The target is a TNase-like domain-containing protein from Acidimicrobiia: MTAPTAGPVEANAVVDFVVDGDTIDVIVDGREERVRLTGIDTPELARRDTGATAECFGEEATAFTTSLLPIGTPVRLERDVEGRDDYGRLLAYVYRADDGIFVNYEIVRQGYALPLTIPPNVTFSELMVDAARAAEADDAGLWSACAG

The starting binder is an antibody Fv: VH: EVQLQESGPSLVKPSQTLSLTCSVTGDSITSRRWSWIRKFPGNKLEYMGYINLLGYTEYHPSLKSRISITRDTSKNQYYLQLNSVTTEDTATYYCASRMGDVWGAGTTVTVSS VL: DIVLTQSPATLSVTPGDSVSLSCRASQSIERYLHWYQQKSHESPRLLIKYTSTLESGIPSRFSGSGSGTDFTLSINSVETEDFGMYFCQQDSDKPYTFGGGTKLEIK

Backbone model:
Amino acid sequence: MTAPTAGPVEANAVVDFVVDGDTIDVIVDGREERVRLTGIDTPELARRDTGATAECFGEEATAFTTSLLPIGTPVRLERDVEGRDDYGRLLAYVYRADDGIFVNYEIVRQGYALPLTIPPNVTFSELMVDAARAAEADDAGLWSACAG
Amino acid sequence: EVQLQESGPSLVKPSQTLSLTCSVTGDSITSRRWSWIRKFPGNKLEYMGYINLLGYTEYHPSLKSRISITRDTSKNQYYLQLNSVTTEDTATYYCASRMGDVWGAGTTVTVSS
Amino acid sequence: DIVLTQSPATLSVTPGDSVSLSCRASQSIERYLHWYQQKSHESPRLLIKYTSTLESGIPSRFSGSGSGTDFTLSINSVETEDFGMYFCQQDSDKPYTFGGGTKLEIK
């Protein structure tokens, strides 16, 4: 497990699609894998089955993640304790290879996600809480747009 | 506007190789993931496989021993080869983006002696 | 393989009716269920991706709902151009699979 880095890291995957703000598809060892970004929860798009409207900022979160991770971006995936969820998705902390940006952290820090800690994957739980507090203090993203 | 067009034979004899071409216009072949899907008589659809951004392929396990999907970036085309065909391979074959937002018109291939 | 079971196999309606089409998965596929329409002699057309996200250019009378194993495509006030086959498809687990289809036909 590594803390956010301040420079390039060795890639082990390539982004090939952004599904939504906290879910991407990557190519790892020549195979497509779906990745759920560990430690964060982005607003959901509209759900008609429950009567729920779109969560505020869901389209914005998807656009922001896409801007950080354009198709073809080399990334480093790092797992916590559990590497897959019950659906078979990879659970990962995602770093851009060329500059080391901790993508999970950046999404929260800029106000496009809330922290979500699911044990045993707790390595960066306090970092994400601190990022959310900083985003709130700056009125970043969802903190200004969604009154929350 | 992205457009896909299948080309290839409409009739193939059993035990031969079925070879189809998908020509892509309006987008680079390397900017998306591309699939082959077929529809059998009786309206059953089968996802045969796809080629990802880096040129690696994923195949339906039942076809893995006889299917090949390849691409040629200079021609902006990708291809299906299906070896050792039988009458059960008679179908309409479609090229499509993996996301399924763009489809070719389809080409009907009959496997018959 | 994940089996998608669509029901009913055929649905006969009059234009203006509202309808629901069912797709059930043999195991949980989260929200990774997509809906296609295919009219006679045409290619499939993506209507809804990821359970409920309407594809660009698709009329708002189409909507999708569900999660896990039970999914529904709804058409509010069917129009004459809506008749044809409807297929669900999953990309949660390989191999990707389609349902057997529902034929929507004029009564």

Binder residues are marked HC (heavy chain) or LC (light chain), and unmarked residues belong to the target. Numbering runs sequentially along each chain. Every structure and binding effect here is predicted by computation, not measured.

The site spans strands and neighbouring loops. It combines hydrophobic residues (Val14, Phe17, Val19, Ile27, Ile71, Tyr87), acids (Asp16, Asp20, Asp25, Glu32) and bases (Arg31, Arg34, Arg89). Each mutant is built on, and compared with, the best design so far: the incumbent.

Q: What do HC Tyr50Leu, HC Leu53Phe and LC Thr53Ser do?

A: The mutant ranks far lower. HC Tyr50 hydrogen-bonds to Glu32, which leucine's side chain cannot do, and phenylalanine may crowd Ile71. LC Thr53 only grazes Leu45. Without a reliable model of this complex, the cause is uncertain.

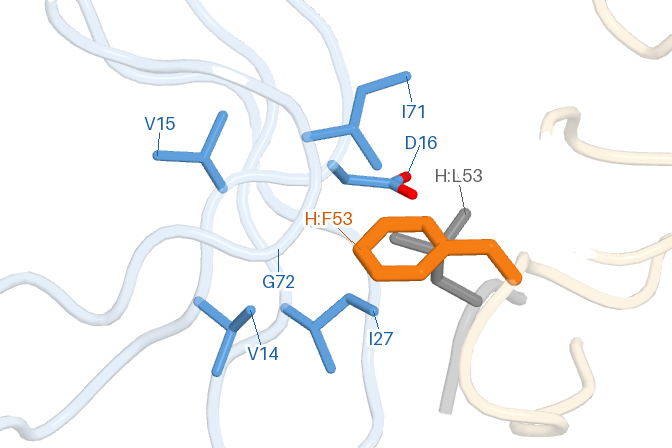
HC Leu53Phe, old side chain gray and new orange, with target residues including Ile27 and Ile71 in blue. These views use one predicted model apiece and draw its polar contacts as dashes; a bond that most other predictions lack is treated as absent in the text.

Q: How about HC Arg33Gln, HC Leu53Ile and LC Tyr96Lys?

A: This mutant ranks higher and becomes the incumbent. HC Ile53 keeps Ile71 and adds hydrophobic contact with Ile27. HC Gln33 gives up salt bridges to Asp16, Asp25 and Glu32, and LC Lys96 loses a hydrogen bond to Glu32. However, HC Arg98 now reaches Asp25 and Phe17, which may compensate.

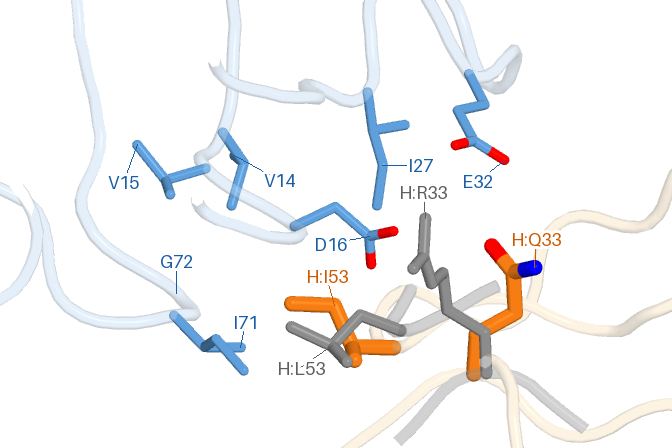
HC Leu53Ile and HC Arg33Gln with Asp16, Ile27, Glu32 and Ile71.

Q: What follows from HC Ser31Trp, HC Ile53Val and LC Thr53Asp?

A: Predicted binding is much weaker, and no dependable structure emerges. Valine may shorten the reach to Ile27 and Ile71, while tryptophan adds bulk near Ile71 and aspartate puts charge near nonpolar Leu45.

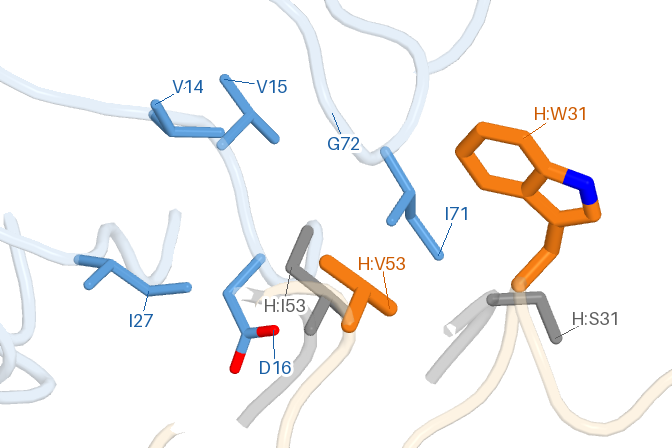
HC Ile53Val and HC Ser31Trp with Ile27 and Ile71.

Q: How do HC Glu58Asp, LC Tyr50Phe and LC Ser92Ile fare?

A: They rank far lower, with the binder's placement uncertain. In the incumbent, HC Glu58 hydrogen-bonds to the Glu32 backbone, LC Tyr50 rests on Val19, and LC Ser92 has no lasting contact. These contacts do not explain so large a drop.

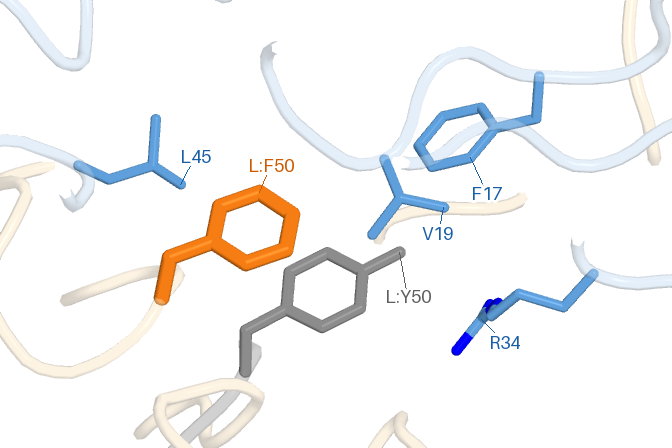
LC Tyr50Phe with Phe17, Val19, Arg34 and Leu45.

Q: What about HC Glu58Ile, LC Glu30Trp and LC Ser92Trp?

A: The mutant is predicted to bind far more weakly. Isoleucine cannot keep the side-chain hydrogen bond to the Glu32 backbone, and the tryptophans may crowd Tyr87, where LC Glu30 sits. No trustworthy pose confirms either idea.

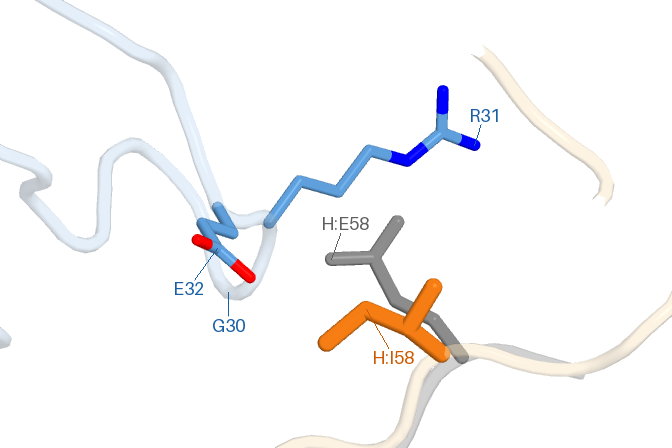
HC Glu58Ile, overlaid on the incumbent's pose, with Gly30, Arg31 and Glu32.

Q: What happens with HC Leu54Ile, HC Arg98Tyr and LC Asp91Asn?

A: This combination ranks far lower. HC Arg98 forms salt bridges with Asp16, Asp25 and Glu32, as LC Asp91 does with Arg34, so neutralizing both is plausibly costly. Isoleucine may also fit Val14 and Ile27 differently. The new contacts cannot be modelled reliably.

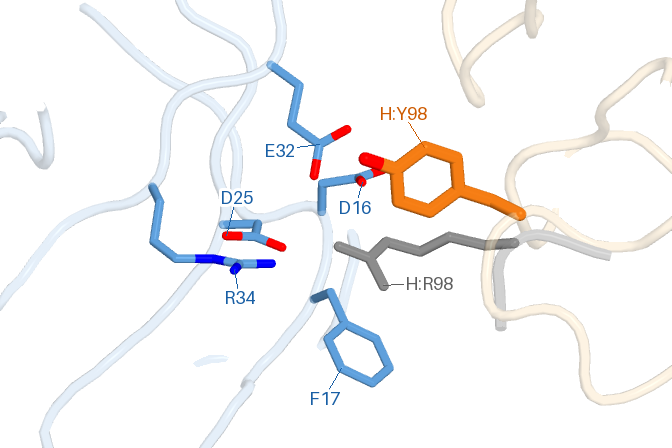
HC Arg98Tyr, overlaid on the incumbent's pose, with Asp16, Asp25 and Glu32.

Q: Where do HC Leu54Asn, LC Arg31Leu and LC Lys94Gln rank?

A: Far lower, and without a settled pose. Asparagine would bring a polar group to hydrophobic Val14 and Ile27, leucine cannot keep the salt bridge to Asp20, and glutamine may disturb a hydrogen bond to the Glu32 backbone. Any of these could contribute.

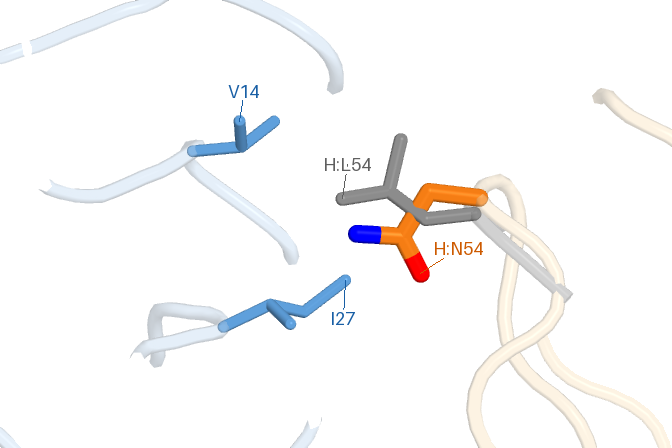
HC Leu54Asn, overlaid on the incumbent's pose, with Val14 and Ile27.

Q: What do HC Ser31Thr, LC Glu30Trp and LC Lys94Arg bring?

A: Weaker predicted binding. HC Thr31 still only brushes Ile71, and LC Trp30 touches Arg89 as well as Tyr87. LC Arg94 keeps the bond to the Glu32 backbone but lies near Arg31, so repulsion may play a part.

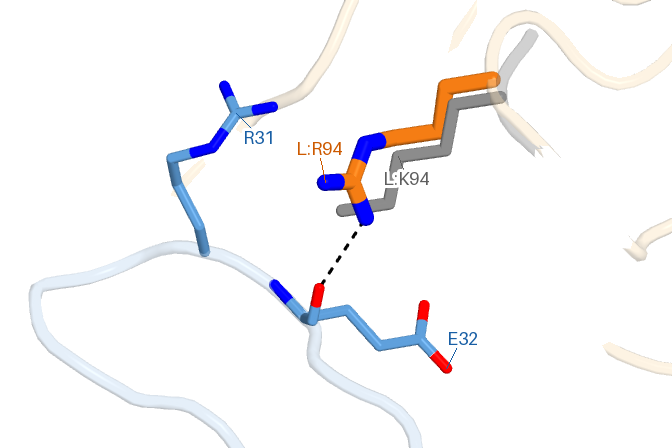
LC Lys94Arg with Arg31 and Glu32.

Q: How do HC Met99Asp, LC Glu30Asp and LC Ser92Leu compare?

A: They rank higher, and all are carried forward. LC Leu92 lies against Tyr87, where serine had no stable contact. HC Asp99 and LC Asp30 retain Phe17 and Tyr87 respectively. Covering the aromatic ring with leucine is a plausible gain, despite LC Arg31 nearing like-charged Arg89, but no replacement is tested alone.

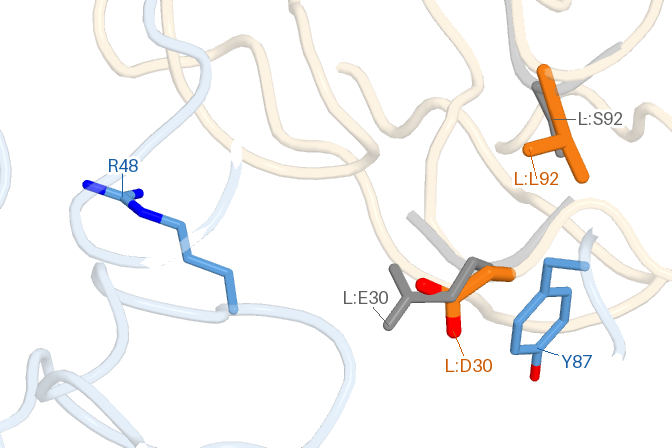
LC Glu30Asp and LC Ser92Leu with Arg48 and Tyr87.

Q: What about HC Gln33Arg, HC Tyr56Gly and LC Glu55Val?

A: The mutant is predicted to bind more tightly and takes over as incumbent. The restored HC Arg33 lies against Asp16 and Phe17 and forms salt bridges with Asp25 and Glu32, while HC Arg98 releases Phe17 and Asp25. HC Ile53 trades Ile27 for Asp16, hydrogen-bonding through its own backbone. HC Gly56 nearly loses Gly30, and LC Val55 makes no lasting contact. Arginine's match to the acids may help, though its share is not isolated.

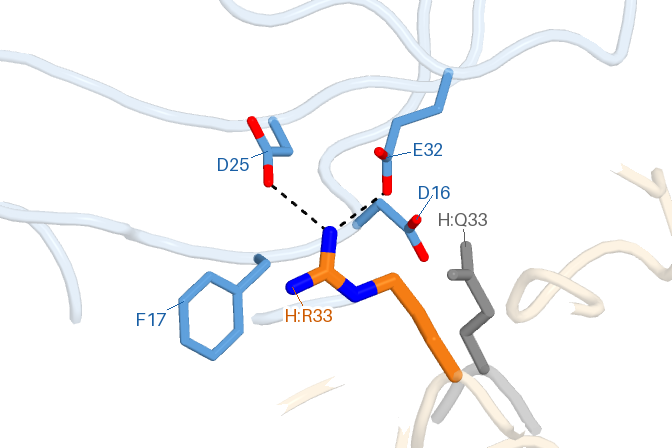
HC Gln33Arg with Asp16, Phe17, Asp25 and Glu32.

Q: What follows from HC Glu58Asp, LC Thr51Ala and LC Asp93Glu?

A: The ranking is essentially unchanged, so the incumbent stays. The shorter HC Asp58 loses the hydrogen bond to the Glu32 backbone but keeps the salt bridge to Arg31, which may suffice. Neither LC position engages the target steadily, before or after.

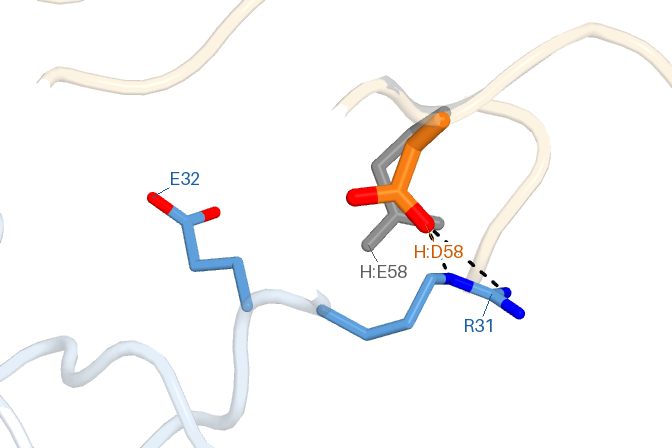
HC Glu58Asp with Arg31 and Glu32.

Q: How do HC Ile53His, HC Leu54Tyr and LC Lys94His fare?

A: Predicted binding is far weaker. HC His53 hydrogen-bonds to Asp16, and HC Tyr54 to the Val15 and Gly72 backbones. Yet that tyrosine leaves Ile27, HC Asn52 loses its bond to Gly30, and LC His94 lets go of Glu32. The new polar contacts apparently cannot repay these losses.

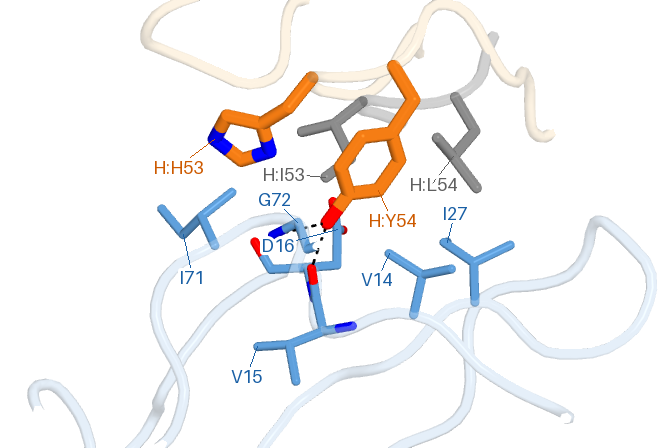
HC Ile53His and HC Leu54Tyr with Val15, Asp16, Ile27 and Gly72.

Q: What happens with HC Arg33His, HC Ile53Phe and HC Asp99Met?

A: The mutant ranks far lower and cannot be placed with confidence. Histidine, shorter and mostly neutral, is unlikely to preserve the salt bridges to Asp25 and Glu32, and phenylalanine adds bulk by Asp16 and Ile71. Methionine simply restores the original neighbour of Phe17.

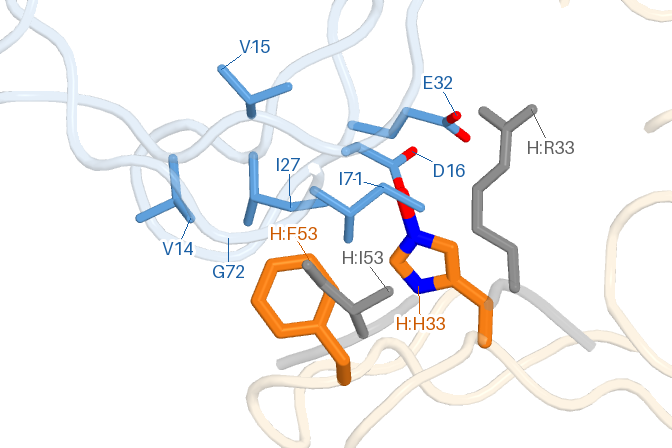
HC Ile53Phe and HC Arg33His with Asp16, Glu32 and Ile71.

Q: What do HC Glu58Ser, LC Leu92Tyr and LC Lys94Arg do?

A: They weaken predicted binding greatly. HC Ser58 loses both Arg31 and Glu32, a likely cost, and the HC Ile53 backbone no longer bonds to Asp16. LC Tyr92 adds a hydrogen bond to the Tyr87 backbone, while LC Arg94 repeats lysine's contacts.

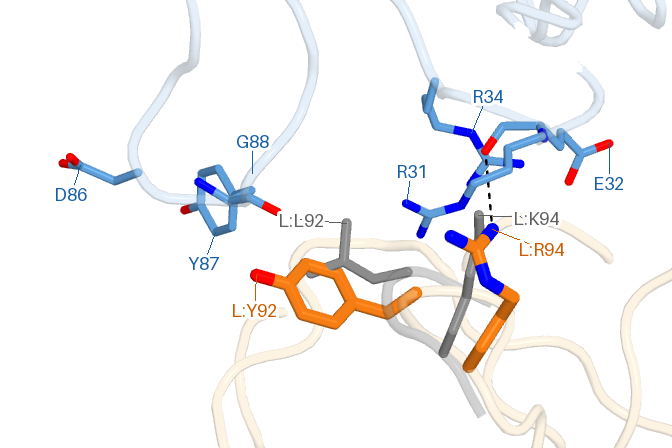
LC Lys94Arg and LC Leu92Tyr with Arg31, Glu32 and Tyr87.

Q: Where do HC Ser31Asn, HC Ile53Phe and HC Glu58Asp rank?

A: Far below the incumbent. HC Asn31 still just skims Ile71. HC Phe53 spreads onto Val14, Val15, Ile27 and Gly72 but loses the backbone bond to Asp16. HC Asn52 loses its bond to Gly30, and HC Asp58 disengages. Since that aspartate was tolerated earlier, the bulky ring may be displacing the loop.

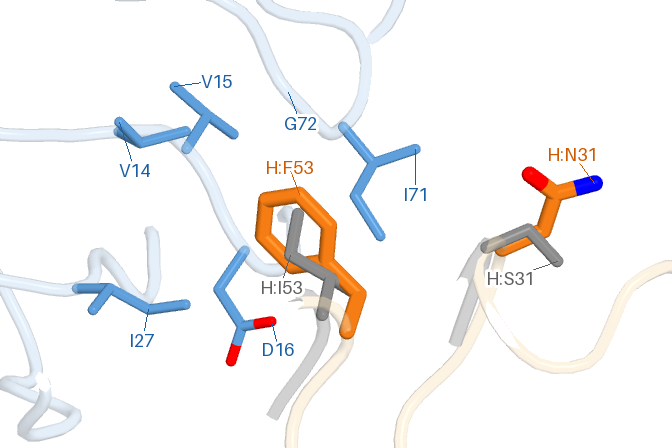
HC Ile53Phe and HC Ser31Asn with Val14, Asp16, Ile27 and Ile71.

The best design overall ranks far higher than the start and has a confidently modelled interface. It carries HC Leu53Ile, HC Tyr56Gly, HC Met99Asp, LC Glu30Asp, LC Glu55Val, LC Ser92Leu and LC Tyr96Lys, with HC Arg33 restored.

Its sequence is: VH: EVQLQESGPSLVKPSQTLSLTCSVTGDSITSRRWSWIRKFPGNKLEYMGYINILGGTEYHPSLKSRISITRDTSKNQYYLQLNSVTTEDTATYYCASRDGDVWGAGTTVTVSS VL: DIVLTQSPATLSVTPGDSVSLSCRASQSIDRYLHWYQQKSHESPRLLIKYTSTLVSGIPSRFSGSGSGTDFTLSINSVETEDFGMYFCQQDLDKPKTFGGGTKLEIK

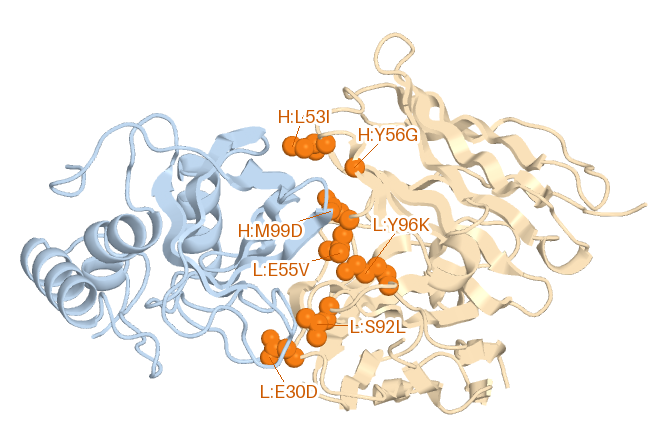
The final complex, target pale blue and binder pale orange, with side chains that differ from the start as orange spheres.

Because the replacements come in groups, preferences at single positions are inferences. The predictions favor complementary charges: HC Arg33 and HC Arg98 at the acidic patch around Glu32, LC Arg31 at Asp20, LC Asp91 at Arg34, and an acid at HC position 58 that reaches Arg31. They also favor medium-sized aliphatic side chains, with HC Ile53 on Ile71, HC Leu54 on Val14 and Ile27, and LC Leu92 on Tyr87. Hydrogen bonds from HC Tyr50 and LC Lys94 to Glu32, and from HC Asn52 to Gly30, persist in the best design.

The predictions disfavor mutants with rings at HC position 53, polar groups at HC position 54, tryptophan at LC position 30, substitutes for LC Lys94, or no acid at HC position 58. Extra contacts appear not to pay when they disrupt the fit of the HC loop spanning positions 52 to 58.